The target is a lysozyme inhibitor LprI family protein from Pseudoalteromonas.

Target sequence: MKLLPLLLILFTLDVNASCNDSVDQIGYRICIAQKAEATQKAVEKEQARLLNKIKSWEQEPEFRNETIKLFEKAVKSFESYKQHQCDYEWSAAAGGNGGSSMAASCMIKLNSQYLDFLKTQLGWYESY

Starting nanobody, numbered sequentially like the target: EVQLVESGGGLVQAGGSLRLSCVASGIISRISSMAWYRQPPGNERDWVATINSESTSYADSVKGRFTVSRDNAKNTLYLQMNSLEPEDTATYYCWDKLYDIWGQGTLVTVSS

Computed backbone of the complex, before any changes:
Amino acid sequence: MKLLPLLLILFTLDVNASCNDSVDQIGYRICIAQKAEATQKAVEKEQARLLNKIKSWEQEPEFRNETIKLFEKAVKSFESYKQHQCDYEWSAAAGGNGGSSMAASCMIKLNSQYLDFLKTQLGWYESY
Amino acid sequence: EVQLVESGGGLVQAGGSLRLSCVASGIISRISSMAWYRQPPGNERDWVATINSESTSYADSVKGRFTVSRDNAKNTLYLQMNSLEPEDTATYYCWDKLYDIWGQGTLVTVSS
């Protein structure tokens, strides 16, 4: 009779932890900045995946190359919009202690929405 | 733990050049939105230059003379300072906007 191994459910508190559980304002600020940085890395990873899908797209080179060019313009436009929007939201603290957290929260929100778009678009270029 | 470390300050003659470095380490894994500030002796800290993911910008007093740049492979922010004048004498600080963290500063003295 074989014993079933006990499934060890690992709670990775660092991955799933809420920044609202931080001990103080400095800890919260660091946590939210690290989450913003993580979403930025995720956006860059998914952008690279999507670019590779477009490069492998079974389409005439003229259309594929134009799509690459327009995608690269869209990437740059998103970064520009995000930078301006999050600078604006940062400024709403008027030099107070909350500005960096507002900027980080802005980055998380915009990157998360953009990640949903990128993931949907990955299916557009699937080969048959 | 130290997250931002400035270096490259020192004594320089008017008209000379100097390059400051700010090395980010620890929890700061990349240079994204950072700035240089300076504090002249006996005065408040003044904005000098900003770099972000899209652009750079400069205070009017340094425009055309100073250039901010970054090297993300080295996790380092730079300030190239040309045509230095005695009025540029200050302690120079780097600041990370996202973390709201300051370096300890590096002193620049410009002699007549």
């Amino acid at each position: 009779m074989k014993l079933l191994p006990l499934l060890l459910i690992l709670f990775t508190l660092d991955v799933n932890a809420s920044c609202n559980d931080s001990v103080d304002q400095i800890g919260y600020r660091i946590c939210i900045a690290q989450k913003a940085e993580a979403t930025q890395k995720a956006v860059e990873k998914e952008q690279a995946r999507l670019l590779n899908k477009i490069k492998s797209w079974e389409q005439e080179p003229e259309f594929r190359n134009e799509t690459i060019k327009l995608f690269e313009k869209a990437v740059k436009s998103f970064e520009s919009y995000k930078q301006h929007q999050c600078d604006y939201e940062w400024s709403a603290a008027a030099g107070g202690n909350g500005g960096s957290s507002m900027a980080a929260s802005c980055m998380i929100k915009l990157n998360s929405q953009y990640l949903d778009f990128l993931k949907t678009q990955l299916g557009w270029y699937e080969s048959y | 733990e130290v997250q931002l470390v400035e270096s490259g300050g020192g004594l320089v003659q008017a008209g000379g050049s100097l390059r400051l470095s700010c090395v980010a380490s620890g929890i700061i894994s990349r240079i994204s939105s950072m700035a240089w500030y300076r504090q002249p002796p006996g005065n408040e800290r003044d904005w000098v230059a900003t770099i972000n993911s899209e652009s750079t910008s400069y205070a009017d007093s340094v425009k055309g003379r100073f250039t901010v740049s970054r090297d993300n492979a080295k996790n380092t922010l730079y300030l190239q300072m040309n045509s230095l004048e005695p009025e540029d004498t200050a302690t120079y600080y780097c600041w990370d906007k996202l973390y709201d963290i300051w370096g300890q500063g590096t002193l620049v003295t410009v002699s007549s």

All structures here come from modelling, and every effect on binding is a prediction rather than a measurement.

## Mutant 1

L98I changes a CDR3 leucine that packs against target A33, A104 and M107. The mutant is predicted to bind worse than the starting design, which stays the parent. Isoleucine keeps A33 and M107 but loses A104, so its earlier branch point may fit less well in this setting.

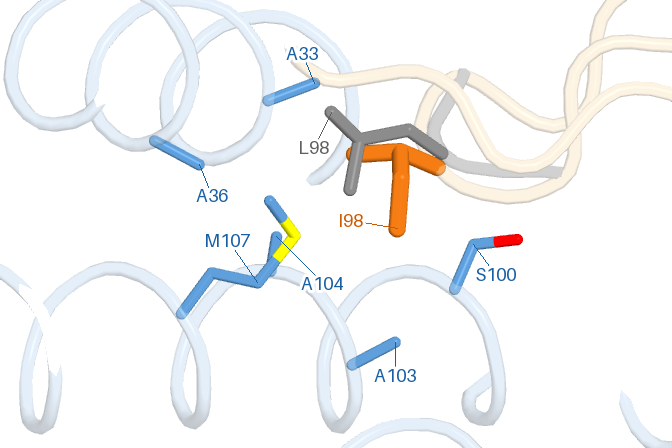
L98I near target A33, A104 and M107, with the old side chain gray, the new one orange and target residues blue. Throughout, dashed lines are the polar contacts of just the one model drawn; the text goes by what most predictions agree on, which may be fewer bonds.

## Mutant 2

I27P, S29F, R30K and K97A come together. Binder I27 touches target I30, and S29 hydrogen-bonds to target E37 and K41. Binder R30 and K97 form salt bridges with target E44 and D87, respectively. The modelled interaction gets far weaker. No reliable pose emerges, and no single edit can be blamed.

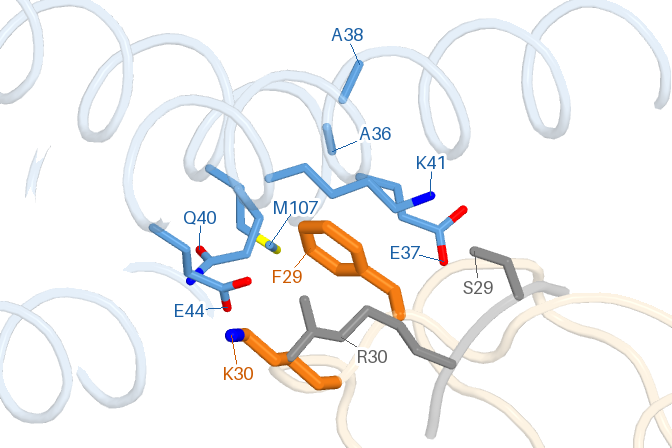
S29F and R30K laid onto the parent's pose, near target E37, K41 and E44.

## Mutant 3

S53G removes a CDR2 hydroxyl that hydrogen-bonds to target Q83. The mutant scores level with the parent and is not kept. Glycine only grazes Q83, but binder N52 gains a hydrogen bond to target D87, which may compensate.

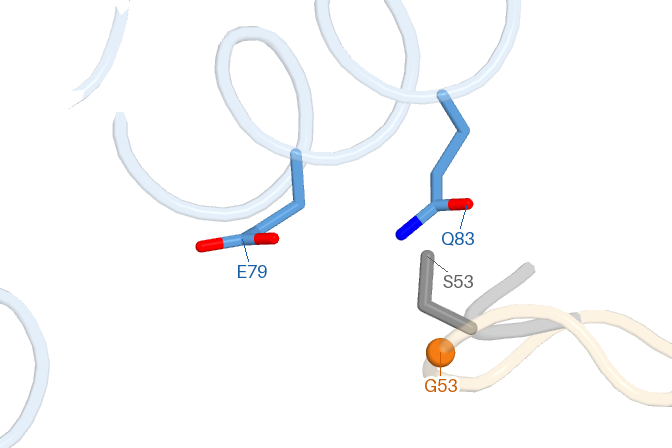
S53G beside target E79 and Q83.

## Mutant 4

This one combines I27V, S29D, S33M and Y99F. Binder I27 and S29 contact the target as before, and S33 brushes target Q83. Binder Y99 lies against target A33 and Q34 and hydrogen-bonds to E37. Predicted binding is much worse, with no trustworthy pose. Losing the tyrosine hydroxyl or placing aspartate near E37 could each contribute.

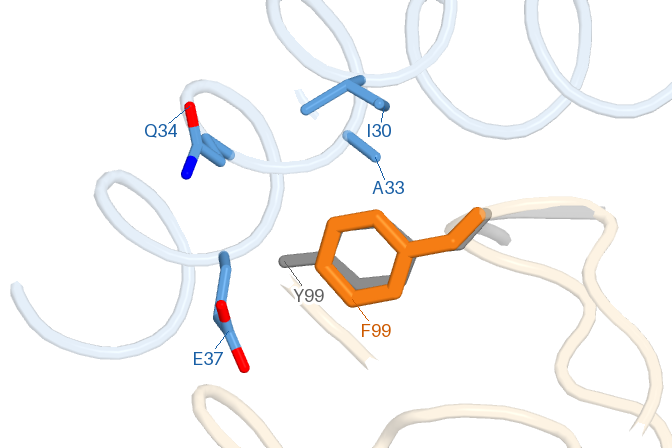
Y99F laid onto the parent's pose, near target A33, Q34 and E37.

## Mutant 5

Y99W alone replaces the tyrosine that contacts target A33, Q34 and E37. It scores far below the parent, and the model cannot place the nanobody with confidence. Tryptophan is bulkier and lacks the hydroxyl, so this site probably needs more than just an aromatic ring.

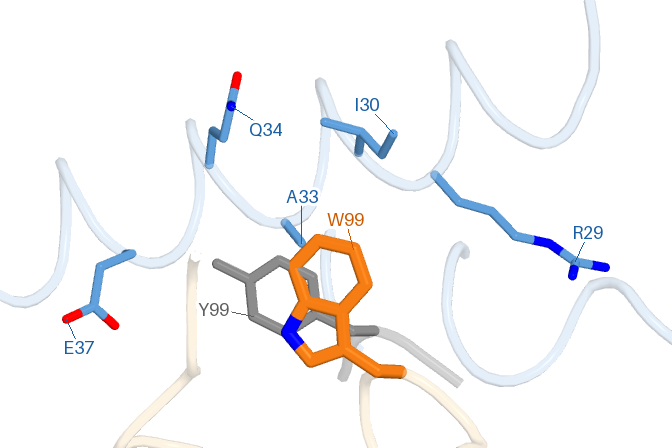
Y99W among target I30, A33, Q34 and E37.

## Mutant 6

I27T puts a polar group where CDR1 rests on target I30. The modelled interaction is about unchanged, and the parent stays. Threonine makes only slight contact with target E37, and binder L98 loses target M107. The I30 contact from this position looks dispensable.

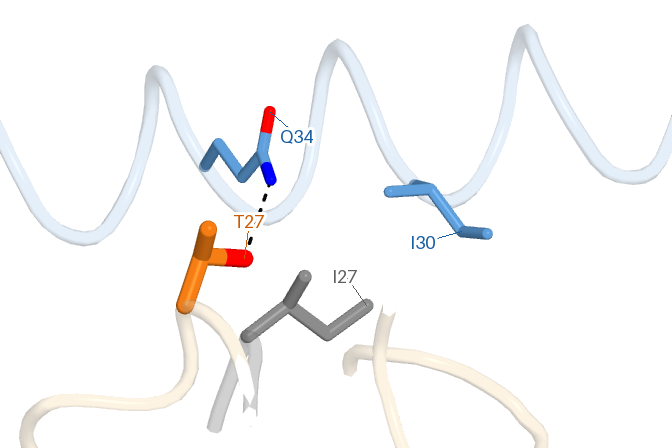
I27T near target I30 and Q34.

## Mutant 7

S33G trims a binder serine that only brushes target Q83. Predicted binding holds roughly steady, so the edit is not carried forward. Glycine has no lasting contact. Binder I31 gains target Q40 and M107 while S29 loses its bond to target K41, possibly an even trade.

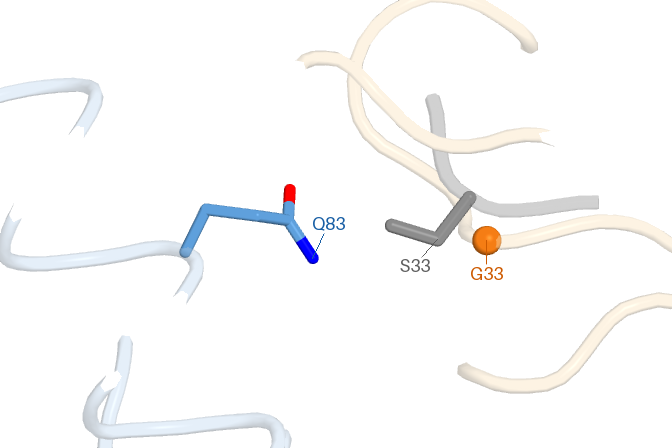
S33G beside target Q83.

## Mutant 8

E54I replaces a CDR2 glutamate that touches and hydrogen-bonds to target S80. The mutant is predicted to bind far better and becomes the parent.

Isoleucine packs across target E79, S80, Q83 and H84. These residues are polar, but their carbon portions can still make a good surface for a hydrophobic side chain. Removing a negative charge near E79 may help too.

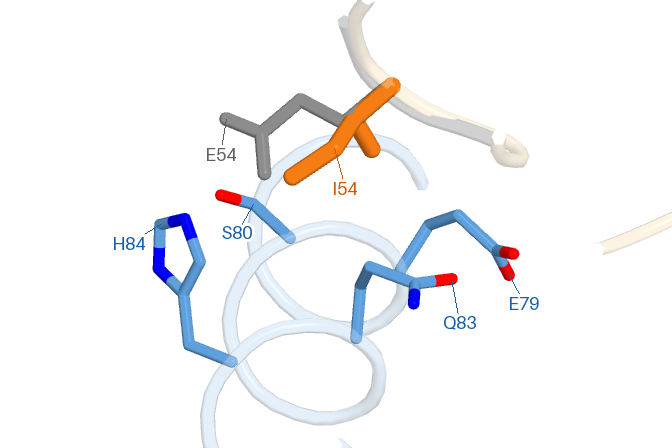
E54I against target E79, S80, Q83 and H84.

## Mutant 9

The edits are S29N, R30P, I54S and Y99F. In the parent, S29 bonds to target E37 and K41, R30 pairs with target E44, I54 covers the patch around target S80, and Y99 bonds to target E37. The mutant scores far below the parent and has no dependable pose. Several contacting side chains change at once, so their costs cannot be separated.

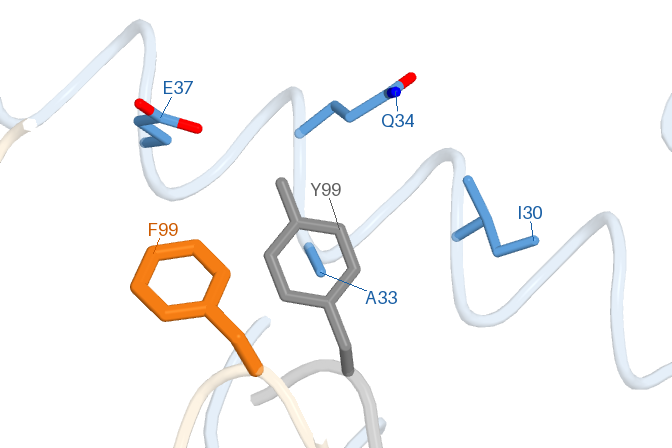
Y99F with target I30, A33, Q34 and E37.

## Mutant 10

Y99H swaps the ring that now packs on target I30, A33, Q34 and E37 and hydrogen-bonds to E37. The modelled interaction gets much weaker. Histidine retains only A33, although binder D100 regains a salt bridge with target R29. With both a larger and a smaller ring faring badly, tyrosine's particular shape and reach seem to matter.

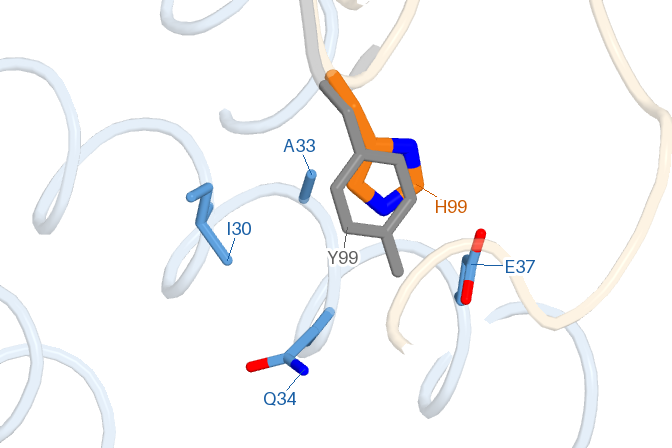
Y99H near target I30, A33, Q34 and E37.

## Mutant 11

R30I, S33G, S53Y and K97R are made together. Binder R30 pairs with target E44, S33 grazes target Q83, S53 bonds to target E79 and Q83, and K97 contacts target D87, W90 and S100. The result is predicted to bind far worse.

Arginine preserves the contacts of K97, whereas the new isoleucine has no steady partner and the tyrosine only skims the surface. The lost polar interactions at binder positions 30 and 53 are plausible causes, though neither is isolated.

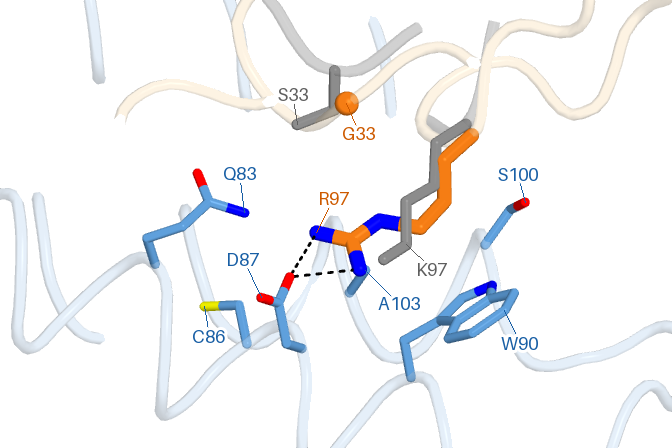
K97R and S33G near target Q83, D87, W90 and S100.

## Mutant 12

K97L replaces the lysine that forms a salt bridge with target D87, leans on W90 and bonds to S100 through its backbone. This scores below the parent. Leucine keeps W90 and the backbone bond but cannot pair with D87, which likely explains the drop. Binder L98 also loses target M107, and new contacts from binder I31 and S33 do not make up the difference.

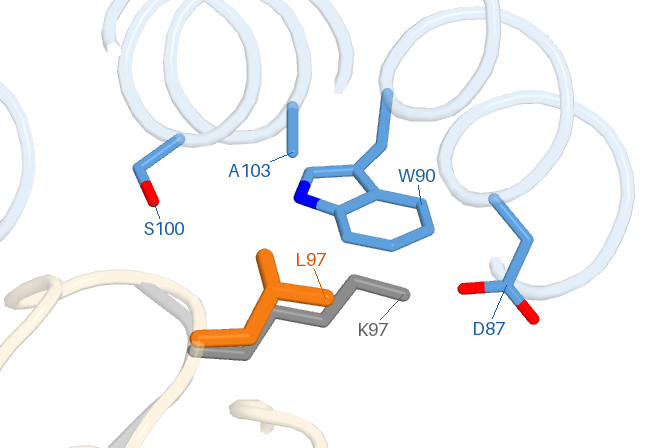
K97L beside target D87, W90 and S100.

## Mutant 13

Next come I28F, S29N, I31N and I54G. Binder I28 grazes target E37, S29 bonds to target E37 and K41, I31 has no steady partner, and I54 covers the patch around target S80. Predicted binding falls sharply.

All the edited CDR1 residues make contacts, F28 and N29 with target E37 and N31 with target E79. However, G54 touches nothing consistently and binder S53 loses its bond to target Q83. Stripping CDR2 of its packing is the likeliest cost.

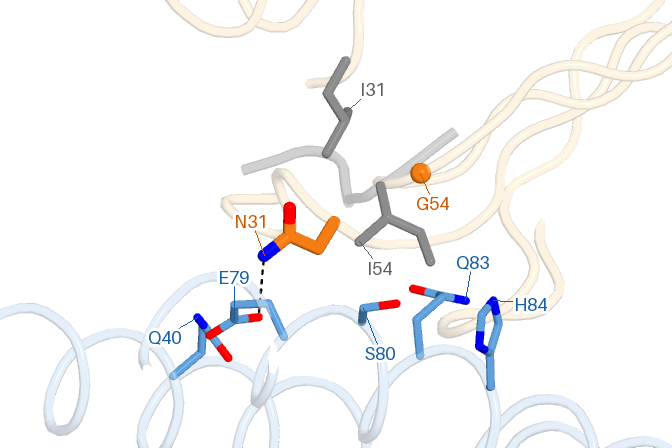
I54G and I31N near target Q40, E79, S80, Q83 and H84.

## Mutant 14

S53R lengthens the serine that hydrogen-bonds to target E79 and Q83. The modelled interaction gets stronger, and this becomes the parent, carrying S53R and E54I.

Arginine forms a salt bridge with E79 and packs on target Q40, which probably drives the gain. Other contacts shift too: binder R30 and D100 gain salt bridges with target E37 and R29, respectively, while binder S29 and Y99 lose their hydrogen bonds to E37.

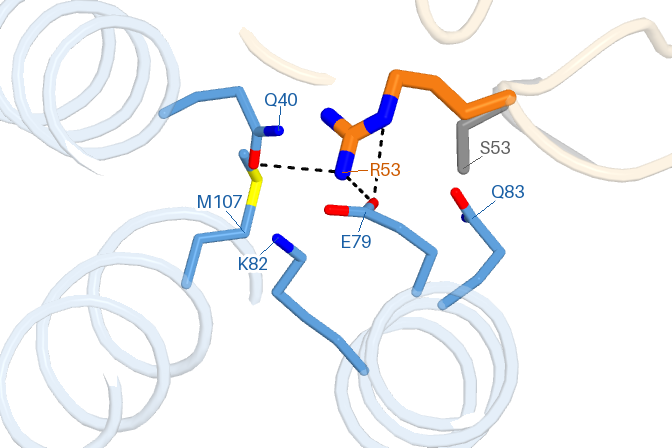
S53R near target Q40, E79, K82 and Q83.

## Mutant 15

This mutant has S29T, R30G, R53S and I54V. Binder S29 now only grazes the target, R30 pairs with target E37 and E44, R53 pairs with target E79, and I54 spans target E79, S80, Q83 and H84. It is predicted to bind worse.

T29 bonds to target E37, but the salt bridges of both arginines are gone, and valine no longer reaches S80 or H84. Any of these losses could contribute.

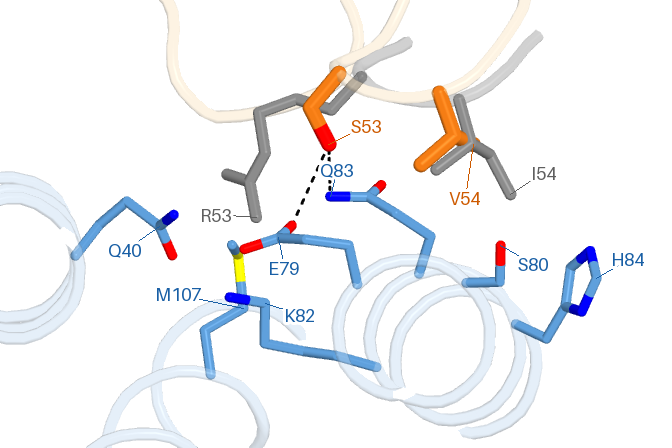
I54V and R53S near target E79, S80, Q83 and H84.

## Mutant 16

I31F, S32N, S33T and L98I are combined. Binder I31 has no steady contact, S32 and S33 just brush target E37 and Q83, and L98 sits on target A33, A36, A104 and M107. The mutant scores above the parent and replaces it, with all four edits kept.

F31 packs along target E37, Q40, K41 and E44. N32 hydrogen-bonds to target E37 and T33 to target Q83, while I98 contacts target A33, A103, A104 and M107. Binder Y99 also recovers its bond to E37. Putting underused CDR1 positions to work is a plausible explanation, but no edit earns individual credit. L98I scored worse alone, so it may fit differently here or simply be carried by the others.

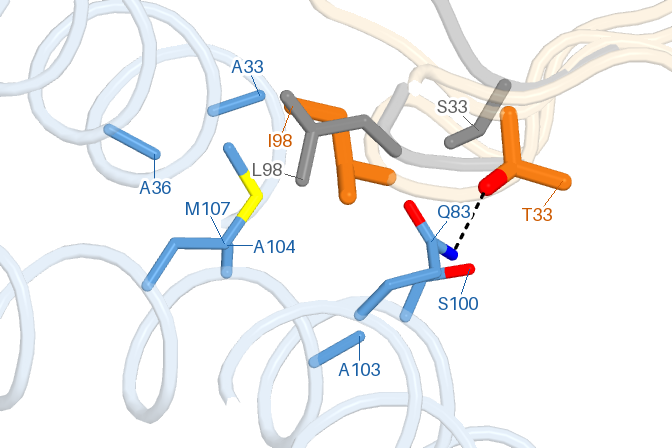
L98I and S33T near target A33, Q83, A103, A104 and M107.

## Mutant 17

F31Y adds a hydroxyl to the ring lying along target E37, Q40, K41 and E44. The modelled interaction weakens, so phenylalanine stays. Tyrosine hydrogen-bonds to E44 but loses its packing on E37 and K41. The new bond apparently does not pay for the lost surface.

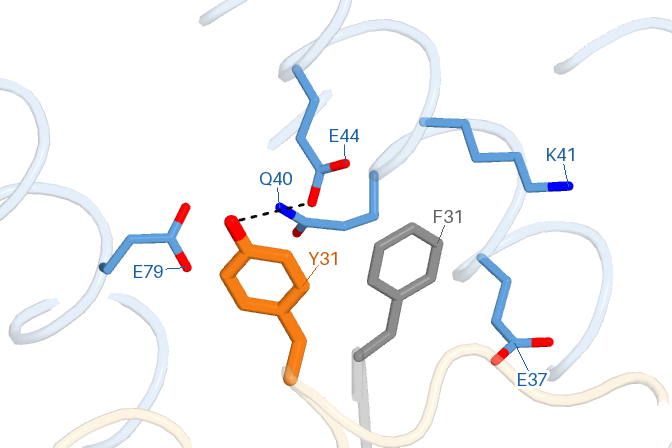
F31Y against target E37, Q40, K41 and E44.

## Mutant 18

The edits are N32H, R53W, I98M and Y99I. Binder N32 and Y99 bond to target E37, R53 pairs with target E79 despite the like charge of nearby K82, and I98 packs between target A33 and M107. The mutant scores far below the parent.

H32 and I99 lose the bonds to E37, with I99 contacting target R29 and I30 instead. W53 reduces the salt bridge to a hydrogen bond, and M98 loses target A33 and A103. Given the other results at binder position 99, Y99I is a leading suspect.

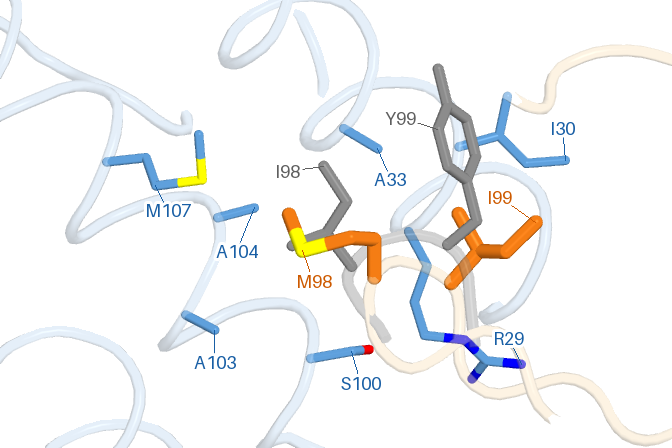
I98M and Y99I near target R29, I30, A33, A104 and M107.

## What the predictions favor

The best design is mutant 16, which carries I31F, S32N, S33T, S53R, E54I and L98I and is predicted to bind far better than the start.

Final sequence: EVQLVESGGGLVQAGGSLRLSCVASGIISRFNTMAWYRQPPGNERDWVATINRISTSYADSVKGRFTVSRDNAKNTLYLQMNSLEPEDTATYYCWDKIYDIWGQGTLVTVSS

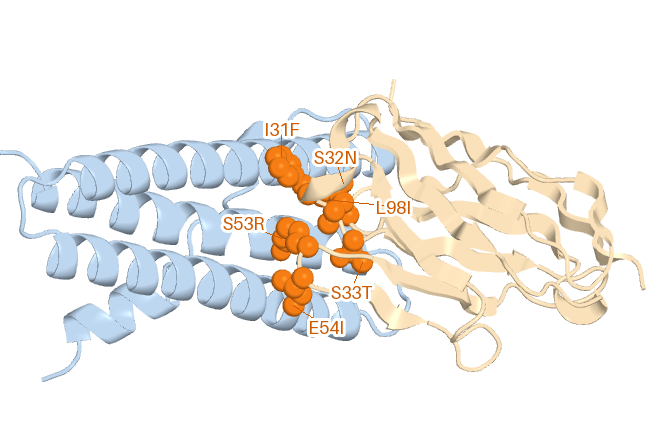
The whole final complex, with the target pale blue, the binder pale orange and side chains that differ from the start as orange spheres.

On this helical surface, the predictions favor hydrophobic packing alongside positive charges that reach acidic residues. The clearest evidence comes from single edits. In CDR2, they favor isoleucine at 54 over target E79, S80, Q83 and H84, and arginine at 53 paired with E79. In CDR3, they favor tyrosine at 99 against target A33, Q34 and E37, and lysine at 97 paired with target D87. In CDR1, they favor phenylalanine over tyrosine at 31, lying along target E37 to E44.

Other features of the best model are less firmly established. Binder R30 pairs with target E44, N32 and T33 supply hydrogen bonds, W95 rests on target W90, and an aliphatic residue at 98 covers target A33, A104 and M107. Binder position 27 looks more forgiving.

The predictions argue against replacing Y99, removing the charge at 97, and putting glutamate or, more tentatively, a small residue at 54. They also discourage trading broad packing for a hydrogen bond.